# Mutating an antibody Fv against the At3g58340 MATH domain

The target is the MATH domain of At3g58340, a MATH domain and coiled-coil domain-containing protein from Arabidopsis thaliana.

Target sequence: DKKFCWEIKNFSSLNSERCHSVPVVIGDCKWRLVAFPKGYKADYLSLYLEVADFKSLPSGWRRYVKFRACIVNQLSQELSVQQETQRWFDQNAPGWGFENMLLLTELNAKDGGFLVNGQVMIVAEV

Starting Fv, numbered sequentially along each chain: VH: QITLKESGPTLVKPTQTLTLTCTFSGFSLDDIDVGISWIRQPPGKALEWLALISLRRPDKNNPSLKSRLTVTKDTSKNQVVLTMTNMDPVDTATYYCARTEKYDTIDYWGQGTLVTVSS VL: DIQMTQSPSSLSTSVGDRVTITCRASQGVKKFLAWYQQKPGKAPKLLIYEASKLHSGVASRFSGSGSGTDFTFTISSLQPEDVATYFCQQHLFFPLTFGQGTKLEIK

This is the structural model for those sequences.
């Protein structure tokens, strides 16, 4: 299992509907996170893991992944929100994730610990 | 040009399994916003959404069908497949596949295929 | 499940008339409401999405408004080719749900 951290800086002033982390190489695949920081349709942060350049992988590629995502509470680590799932990733399913990762009202709450100094911190374990 | 076309049997006996294939062109499922929905319409009745398949987001099924539905995809063939078990005469309907886009908007529909369930 | 209720269930009117169809959602769906046109024997065609946005290639006589639970669809001046059944559909919550339809005819 490999961990990587995604710091989303200037979170409150993001203009785009979605953003993604810099890809991280784990094994022979490039992995990245994709988020909808202002929500997609519902009032939740949505967070997905995907294989960044899956079309360049050999035909028939498959990866069994236990994906654990954590939205870090930067003031009190025990208040962090975590979800996990496990599944096969392949050319027909190069992404998977959590549509309702964390309520945006909780994420953006003043002194709630998730948004600190304009920054949200996400830790993924793949 | 975006097209979708449903194919499969038009007559099914009660208790049998229905398998329908949607073949699409003019777009790919690569974008996280894009998916394929299955929708049906019994003769003279309202449309009923059945399922949404996408490449990068979890699939969704209409819970009213109690796991009778399985949806699969083959991106190398631009196909998605609906499988529906234990067919009953009440399942007689025109079945559509349709492109689902940003915010789960259903924007382009196939022509539909009438499936009749009778002995 | 979000129930979508349309009014009226049928409507008969004249070419050139203004047509108004309403749709009520059983819970708030924000602006995630679409309107479809379906002619006999044909697949539905998307006209309006996100309550008021006109889909590509759709005539400007079609419009939509509303948010939350109450939505209105309008044809500003009815044309002969507008004879069809019209459906609303919410696209906020799964399962996606449709109204029962409004059958529009010309007198």
């Amino acid at each position: 299992d490999k961990k990587f951290c995604w710091e989303i800086k200037n979170f409150s002033s993001l203009n785009s509907e979605r953003c993604h982390s810099v890809p991280v190489v784990i094994g022979d695949c490039k992995w990245r996170l994709v988020a909808f920081p202002k929500g997609y349709k519902a009032d939740y942060l949505s967070l997905y893991l995907e294989v960044a350049d899956f079309k360049s992988l050999p035909s028939g590629w498959r990866r069994y992944v236990k994906f654990r995502a954590c939205i870090v509470n930067q003031l009190s680590q025990e208040l962090s929100v975590q979800q996990e799932t496990q599944r096969w990733f392949d050319q027909n399913a190069p992404g998977w994730g959590f549509e309702n990762m964390l309520l945006l009202t909780e994420l953006n709450a003043k002194d709630g610990g998730f948004l600190v100094n304009g920054q949200v911190m996400i830790v993924a374990e793949v | 040009q975006i097209t979708l076309k449903e194919s499969g049997p038009t007559l099914v006996k009660p208790t049998q399994t229905l398998t329908l294939t949607c073949t699409f062109s003019g777009f790919s499922l690569d974008d996280i916003d894009v998916g394929i929905s299955w929708i049906r319409q019994p003769p003279g009745k309202a449309l009923e959404w059945l399922a949404l398949i996408s490449l990068r987001r979890p699939d969704k099924n209409n819970p009213s069908l109690k796991s009778r539905l399985t949806v699969t995809k083959d991106t190398s063939k631009n196909q998605v497949v609906l499988t529906m078990t234990n067919m009953d005469p009440v399942d007689t309907a025109t079945y559509y596949c349709a492109r689902t886009e940003k915010y789960d908007t259903i924007d382009y529909w196939g022509q539909g295929t009438l499936v009749t369930v009778s002995s | 499940d979000i129930q979508m209720t349309q009014s009226p269930s049928s409507l008969s009117t004249s070419v050139g008339d203004r047509v108004t169809i309403t749709c009520r959602a059983s819970q708030g769906v924000k602006k995630f409401l679409a309107w479809y046109q379906q002619k006999p024997g044909k697949a539905p065609k998307l006209l309006i999405y996100e309550a008021s946005k006109l889909h590509s290639g759709v005539a400007s006589r079609f419009s939509g408004s509303g948010s939350g639970t109450d939505f209105t669809f309008t044809i500003s001046s009815l044309q002969p080719e507008d004879v069809a059944t019209y459906f609303c559909q919410q696209h906020l919550f799964f399962p996606l749900t449709f109204g029962q339809g409004t059958k529009l005819e010309i007198k």

Every structure and binding outcome here comes from prediction, not measurement.

## Step 1: Heavy-chain Tyr103 to Phe

For heavy-chain Tyr103 to Phe, the prediction is no change in binding. Removing the hydroxyl costs this CDR-H3 residue its hydrogen bond to target Glu17, but the ring still lies against target Tyr40 and Lys41. The hydroxyl looks dispensable here. The starting design remains our template.

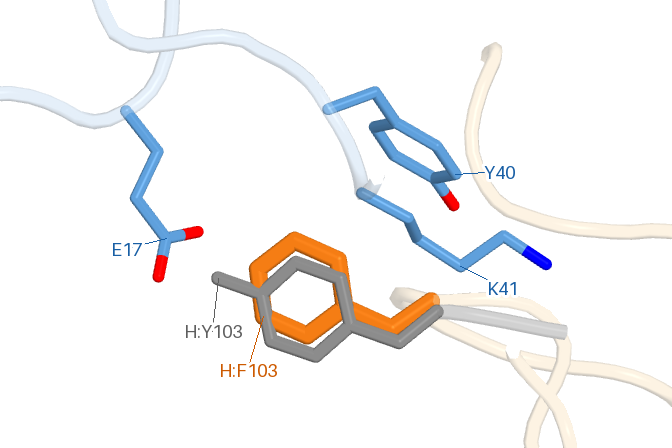
Heavy-chain Tyr103 (gray) to Phe (orange), with target Glu17, Tyr40 and Lys41 (blue). Throughout, dashed lines are the polar contacts of just the one model drawn; some don't hold up in repeat predictions, and the text doesn't count them.

## Step 2: Light-chain His91 to Asn

After light-chain His91 to Asn, the antibody is predicted to hold the target about as tightly as the template does. This CDR-L3 position hydrogen-bonds to target Lys41 through its backbone, which either residue can supply. His91 stays.

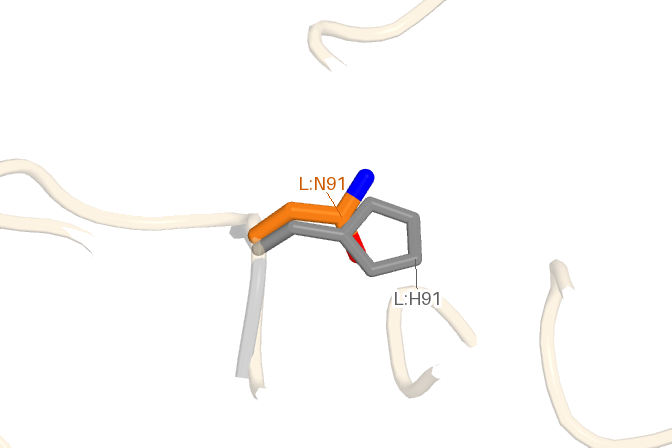
Light-chain His91 to Asn in close-up.

## Step 3: Heavy-chain Arg57 to Trp

Heavy-chain Arg57 to Trp is expected to disfavor complex formation, and is dropped. The CDR-H2 arginine rests against target Tyr40 and Tyr48, whereas the indole meets target Phe36 and Glu99. Heavy-chain Asp31 also loses its salt bridge to target Arg18, suggesting that the rigid bulk disturbs the wider fit.

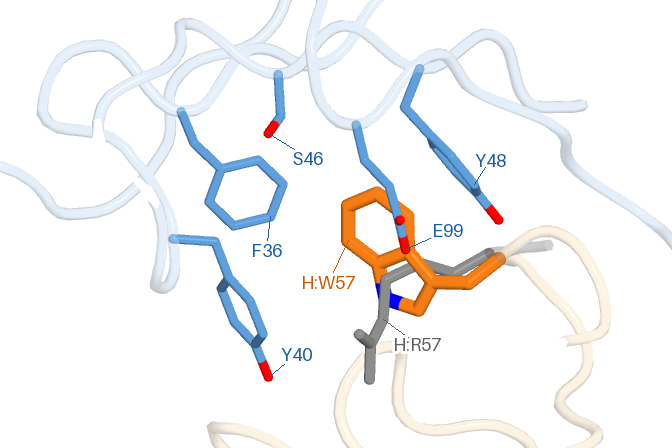
Heavy-chain Arg57 to Trp, with target Phe36, Tyr40, Tyr48 and Glu99.

## Step 4: Heavy-chain Ser28 to Val and Asp33 to Glu

Within the heavy chain, Ser28 to Val plus Asp33 to Glu increases predicted affinity, and both enter the template. Position 28 makes no lasting target contact either way. In CDR-H1, Glu33 keeps the salt bridge to target Arg18 and the hydrogen bond to target Tyr40, and adds packing against target Arg18 and Phe36. Its extra methylene is a plausible cause, though this step cannot separate the two mutations.

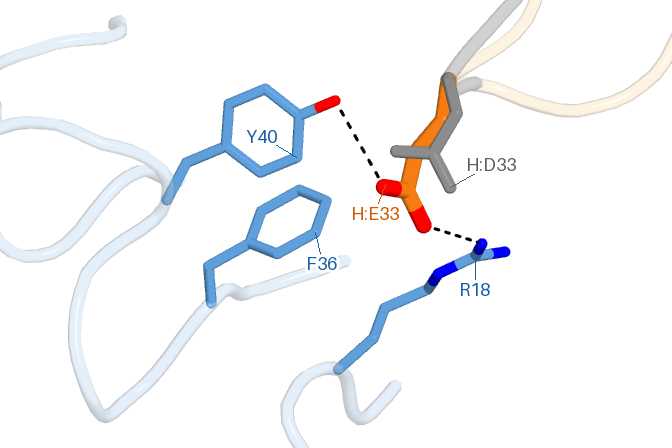
Heavy-chain Asp33 to Glu, with target Arg18, Phe36 and Tyr40.

## Step 5: Mutations in CDR-H2, CDR-H3 and CDR-L1

With heavy-chain Arg56 to His, Pro58 to Glu and Lys102 to Ala, plus light-chain Lys30 to Tyr, predicted affinity falls sharply. None is kept. The mutations remove the salt-bridge partners of target Glu50, Glu17 and Asp43, along with the proline against target Trp96. The complex cannot be modelled reliably, so the new contacts are unknown and no single mutation takes the blame.

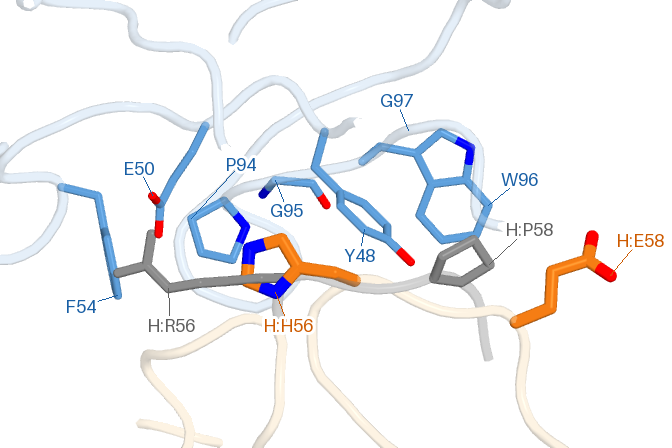
Heavy-chain Arg56 to His and Pro58 to Glu, with target Tyr48, Glu50, Phe54 and Trp96.

## Step 6: Heavy-chain Ser54 to His and Lys60 to Arg

For heavy-chain Ser54 to His with Lys60 to Arg, computed binding is essentially unchanged, and the template stands. Neither residue at 54 engages the target steadily. Arg60 only grazes target Glu99, where lysine made a salt bridge, but heavy-chain Arg57 now pairs with that carboxylate and may compensate.

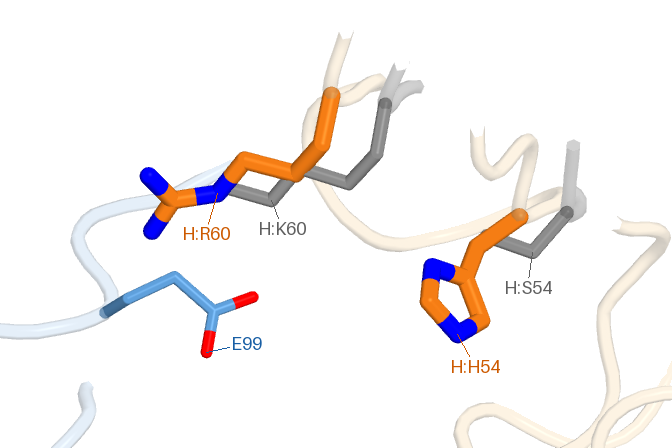
Heavy-chain Ser54 to His and Lys60 to Arg, with target Glu99.

## Step 7: Heavy-chain Lys102 to Asn

After heavy-chain Lys102 to Asn, the modelled antibody holds on far more loosely than the template. The salt bridge to target Glu17 disappears, and the short, neutral amide merely brushes target Tyr40. Heavy-chain Glu33 now sits close to that same Glu17, so the lysine may also offset repulsion between the acids. Lys102 stays.

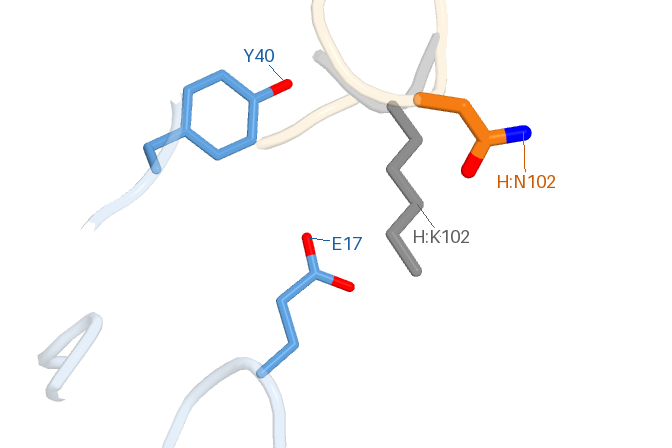
Heavy-chain Lys102 to Asn, with target Glu17 and Tyr40.

## Step 8: Heavy-chain Lys60 to Arg and light-chain His91 to Asn

Heavy-chain Lys60 to Arg with light-chain His91 to Asn is expected to leave complex formation unaffected. This time Arg60 keeps the salt bridge to target Glu99, and Asn91 again preserves the backbone bond to target Lys41. Both seem to be equivalent substitutes, and neither is adopted.

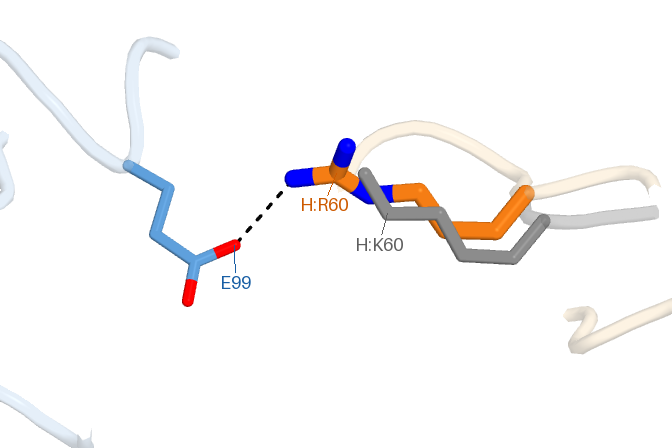
Heavy-chain Lys60 to Arg, with target Glu99.

## Step 9: Heavy-chain Lys102 to His and Tyr103 to Trp

Within the heavy chain, Lys102 to His plus Tyr103 to Trp greatly decreases predicted affinity, and both are discarded. Histidine, shorter and mostly neutral, gives up the salt bridge to target Glu17. Trp103 still hydrogen-bonds to that acid and reaches target Phe36, but heavy-chain Glu33 loses its hold on target Tyr40. Given step 7, losing the lysine could suffice, although the larger ring may contribute.

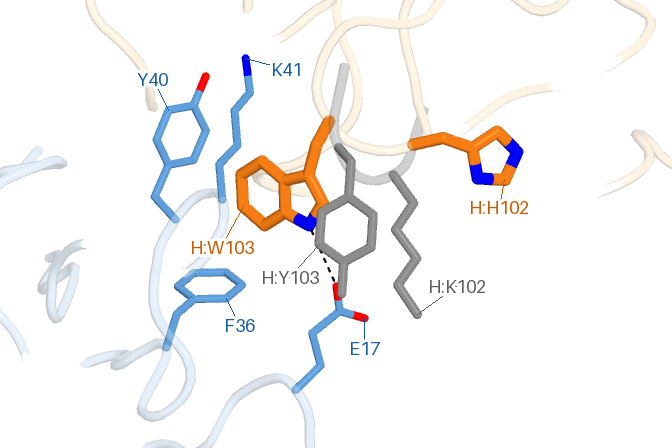
Heavy-chain Lys102 to His and Tyr103 to Trp, with target Glu17, Phe36, Tyr40 and Lys41.

## Step 10: Heavy-chain Glu33 to Asp

With heavy-chain Glu33 to Asp, computed affinity goes down. Aspartate retains the salt bridge and hydrogen bond but loses the packing against target Arg18 and Phe36. Because heavy-chain Val28 is still present, this reversal isolates a benefit of glutamate, probably its longer reach. Glu33 stays.

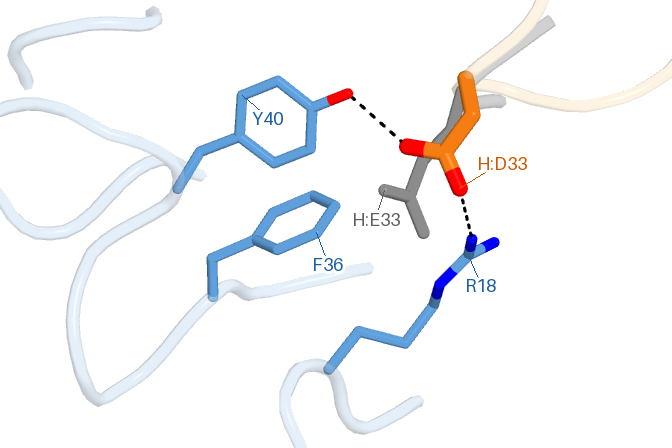
Heavy-chain Glu33 to Asp, with target Arg18, Phe36 and Tyr40.

## Step 11: Heavy-chain Asp31 to Tyr

For heavy-chain Asp31 to Tyr, the prediction is a large decrease in binding. Tyrosine lies against target Arg18 and hydrogen-bonds to it, but apparently cannot replace a compact carboxylate's salt bridge. The hydrogen bonds from heavy-chain Glu33 to target Tyr40 and from light-chain Lys30 to target Lys41 go too. Asp31 is retained.

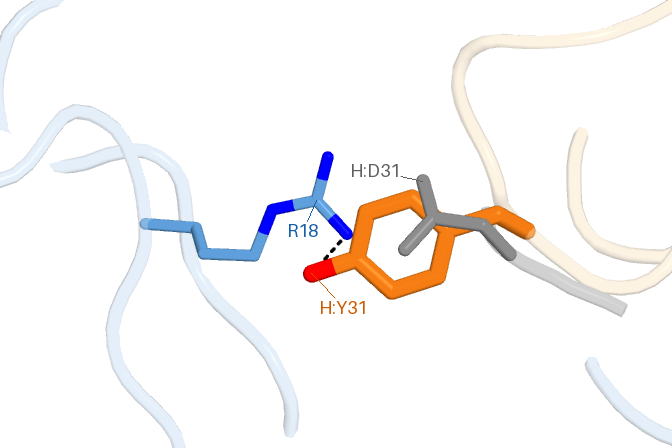
Heavy-chain Asp31 to Tyr, with target Arg18.

## Step 12: Heavy-chain Arg56 to Asn

After heavy-chain Arg56 to Asn, the predicted grip is about as tight as the template's. A hydrogen bond replaces the salt bridge to target Glu50. Asparagine loses target Phe54 and Trp96 but stays against target Pro94 and Gly95, bonding to the latter's backbone. Charge seems optional here, and the template is unchanged.

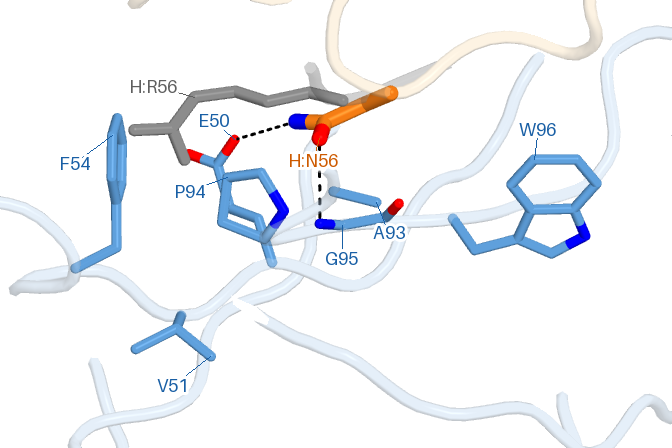
Heavy-chain Arg56 to Asn, with target Glu50, Phe54, Pro94, Gly95 and Trp96.

## Step 13: Mutations in CDR-H1, CDR-H2 and CDR-L3

Heavy-chain Glu33 to Asp, Arg56 to Met and Lys60 to Arg, with light-chain His91 to Asn, are expected to leave complex formation much as it is. None is carried forward. Met56 touches target Glu50 and Gly95 without an ion pair, while Arg60 and Asn91 preserve their predecessors' bonds. Asp33 sheds the same packing as in step 10, and the contacts do not clearly explain why no net penalty follows.

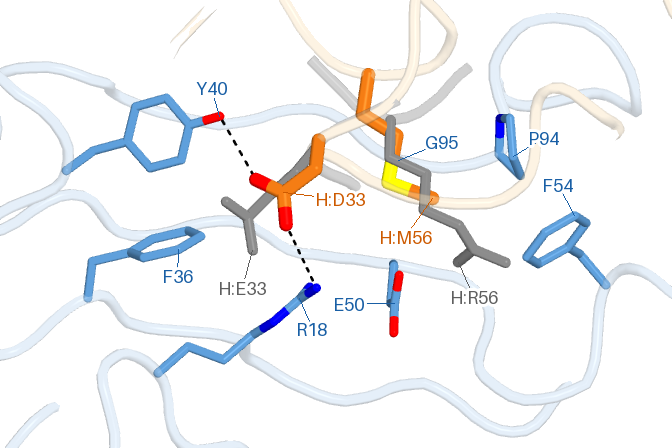
Heavy-chain Arg56 to Met and Glu33 to Asp, with target Arg18, Phe36, Tyr40, Glu50 and Gly95.

## Step 14: Heavy-chain Arg56 to Ile and Lys102 to Met

Within the heavy chain, Arg56 to Ile plus Lys102 to Met lowers modelled affinity, so the template stands. Both trade salt bridges for packing: Ile56 against target Tyr48 and Gly95, Met102 against target Glu17, Phe36 and Tyr40. Since position 56 tolerates a neutral residue in step 12, the missing charge at 102 is the likelier cause.

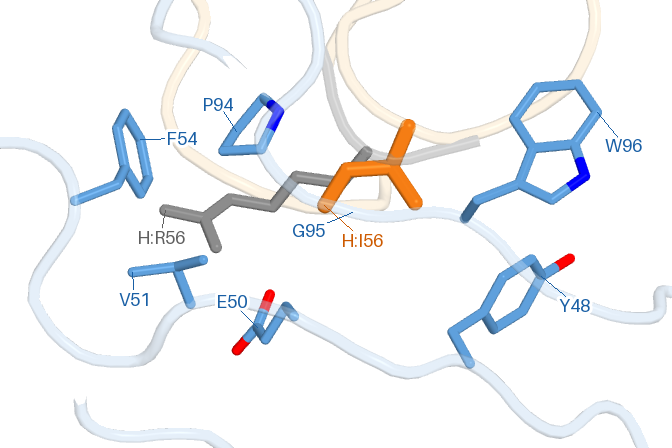
Heavy-chain Arg56 to Ile, with target Tyr48, Glu50, Phe54 and Gly95.

## Step 15: Heavy-chain Asp31 to Glu and Tyr103 to Phe

With heavy-chain Asp31 to Glu and Tyr103 to Phe, predicted affinity drops steeply, and neither is kept. Glu31 still pairs with target Arg18, while Phe103 cannot hydrogen-bond to target Glu17. Heavy-chain Glu33 loses its packing on target Arg18 and its hydrogen bond to target Tyr40. Step 1 makes the longer acid at 31 the main suspect, but Phe103 alone was tested on an earlier template.

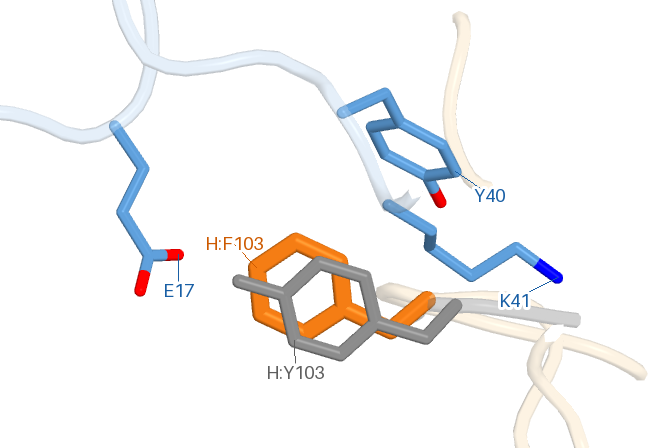
Heavy-chain Tyr103 to Phe, with target Glu17, Tyr40 and Lys41.

## Step 16: Mutations in the heavy-chain CDRs and CDR-L3

For heavy-chain Val34 to Met, Arg56 to Lys and Ile106 to Leu, with light-chain Phe94 to Tyr, the prediction is a slight increase in binding. All four join the template. Lys56 keeps the salt bridge to target Glu50 and the surrounding packing, though not the backbone bond to target Trp96. Heavy-chain positions 34 and 106 make no persistent target contact, and light-chain Tyr94 only skims target Lys41 and Glu99. These contacts leave the small gain unexplained.

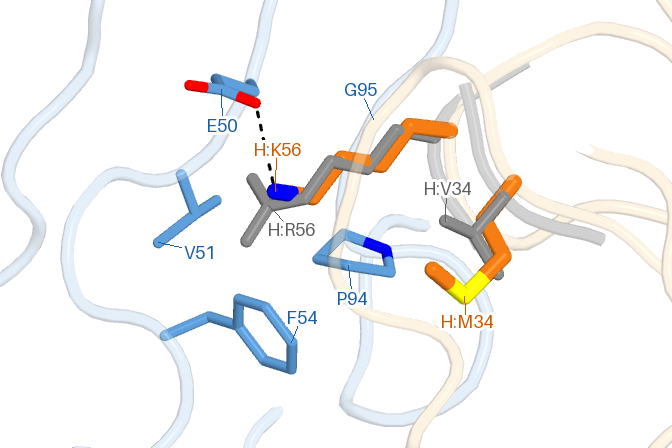
Heavy-chain Arg56 to Lys and Val34 to Met, with target Glu50, Phe54, Pro94 and Gly95.

## Step 17: Heavy-chain Thr100 to Val

After heavy-chain Thr100 to Val, the antibody is predicted to hold on more tightly than the template, and the mutation is kept. Neither residue steadily touches the target, and the only new contact is a backbone hydrogen bond from heavy-chain Lys73 to target Asn92. Swapping a hydroxyl for a methyl may improve packing beneath CDR-H3, but the contacts do not establish that.

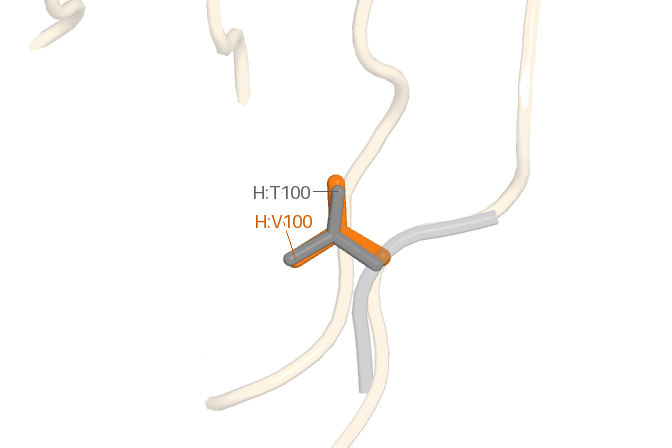
Heavy-chain Thr100 to Val in close-up.

## The resulting design

The best design comes from step 17 and is predicted to bind far better than the start. It carries heavy-chain Val28, Glu33, Met34, Lys56, Val100 and Leu106, and light-chain Tyr94.

Final sequence: VH: QITLKESGPTLVKPTQTLTLTCTFSGFVLDDIEMGISWIRQPPGKALEWLALISLKRPDKNNPSLKSRLTVTKDTSKNQVVLTMTNMDPVDTATYYCARVEKYDTLDYWGQGTLVTVSS VL: DIQMTQSPSSLSTSVGDRVTITCRASQGVKKFLAWYQQKPGKAPKLLIYEASKLHSGVASRFSGSGSGTDFTFTISSLQPEDVATYFCQQHLFYPLTFGQGTKLEIK

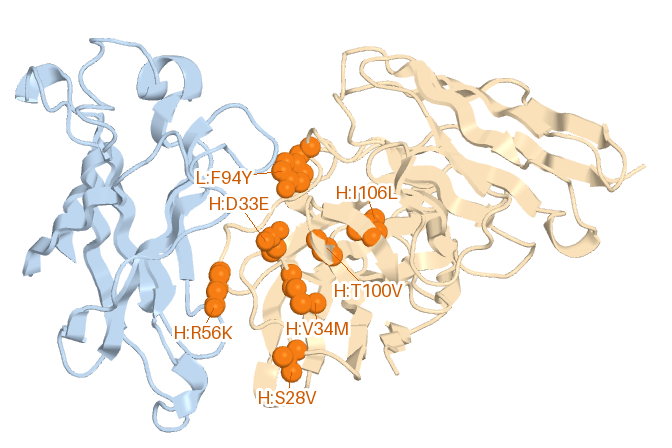
The final complex, with the target pale blue, the antibody pale orange and the mutated side chains as orange spheres.

## What this target wants

Above all, the predictions favor well-fitted opposite charges at target Glu17 and Arg18: heavy-chain Lys102 for the former, and heavy-chain Asp31 and Glu33 for the latter. Length appears to matter, with the shorter acid at 31 and the longer at 33.

Around these, the favored models keep an aromatic ring at heavy-chain 103 against target Tyr40 and Lys41. They also retain hydrophobic heavy-chain Ile32 against target Phe36 and Tyr48, and acidic heavy-chain Asp104 beside target Lys41, though neither is tested. Heavy-chain 56 accepts basic or neutral side chains, heavy-chain 60 takes Lys or Arg, and light-chain 91 takes His or Asn. Without direct contact, Val is favored over Thr at heavy-chain 100.

In the heavy chain, the predictions argue against removing the charge at 102, enlarging Asp31 or placing tryptophan at 57. New packing does not make up for a lost salt bridge to target Glu17 or Arg18 in any variant tried.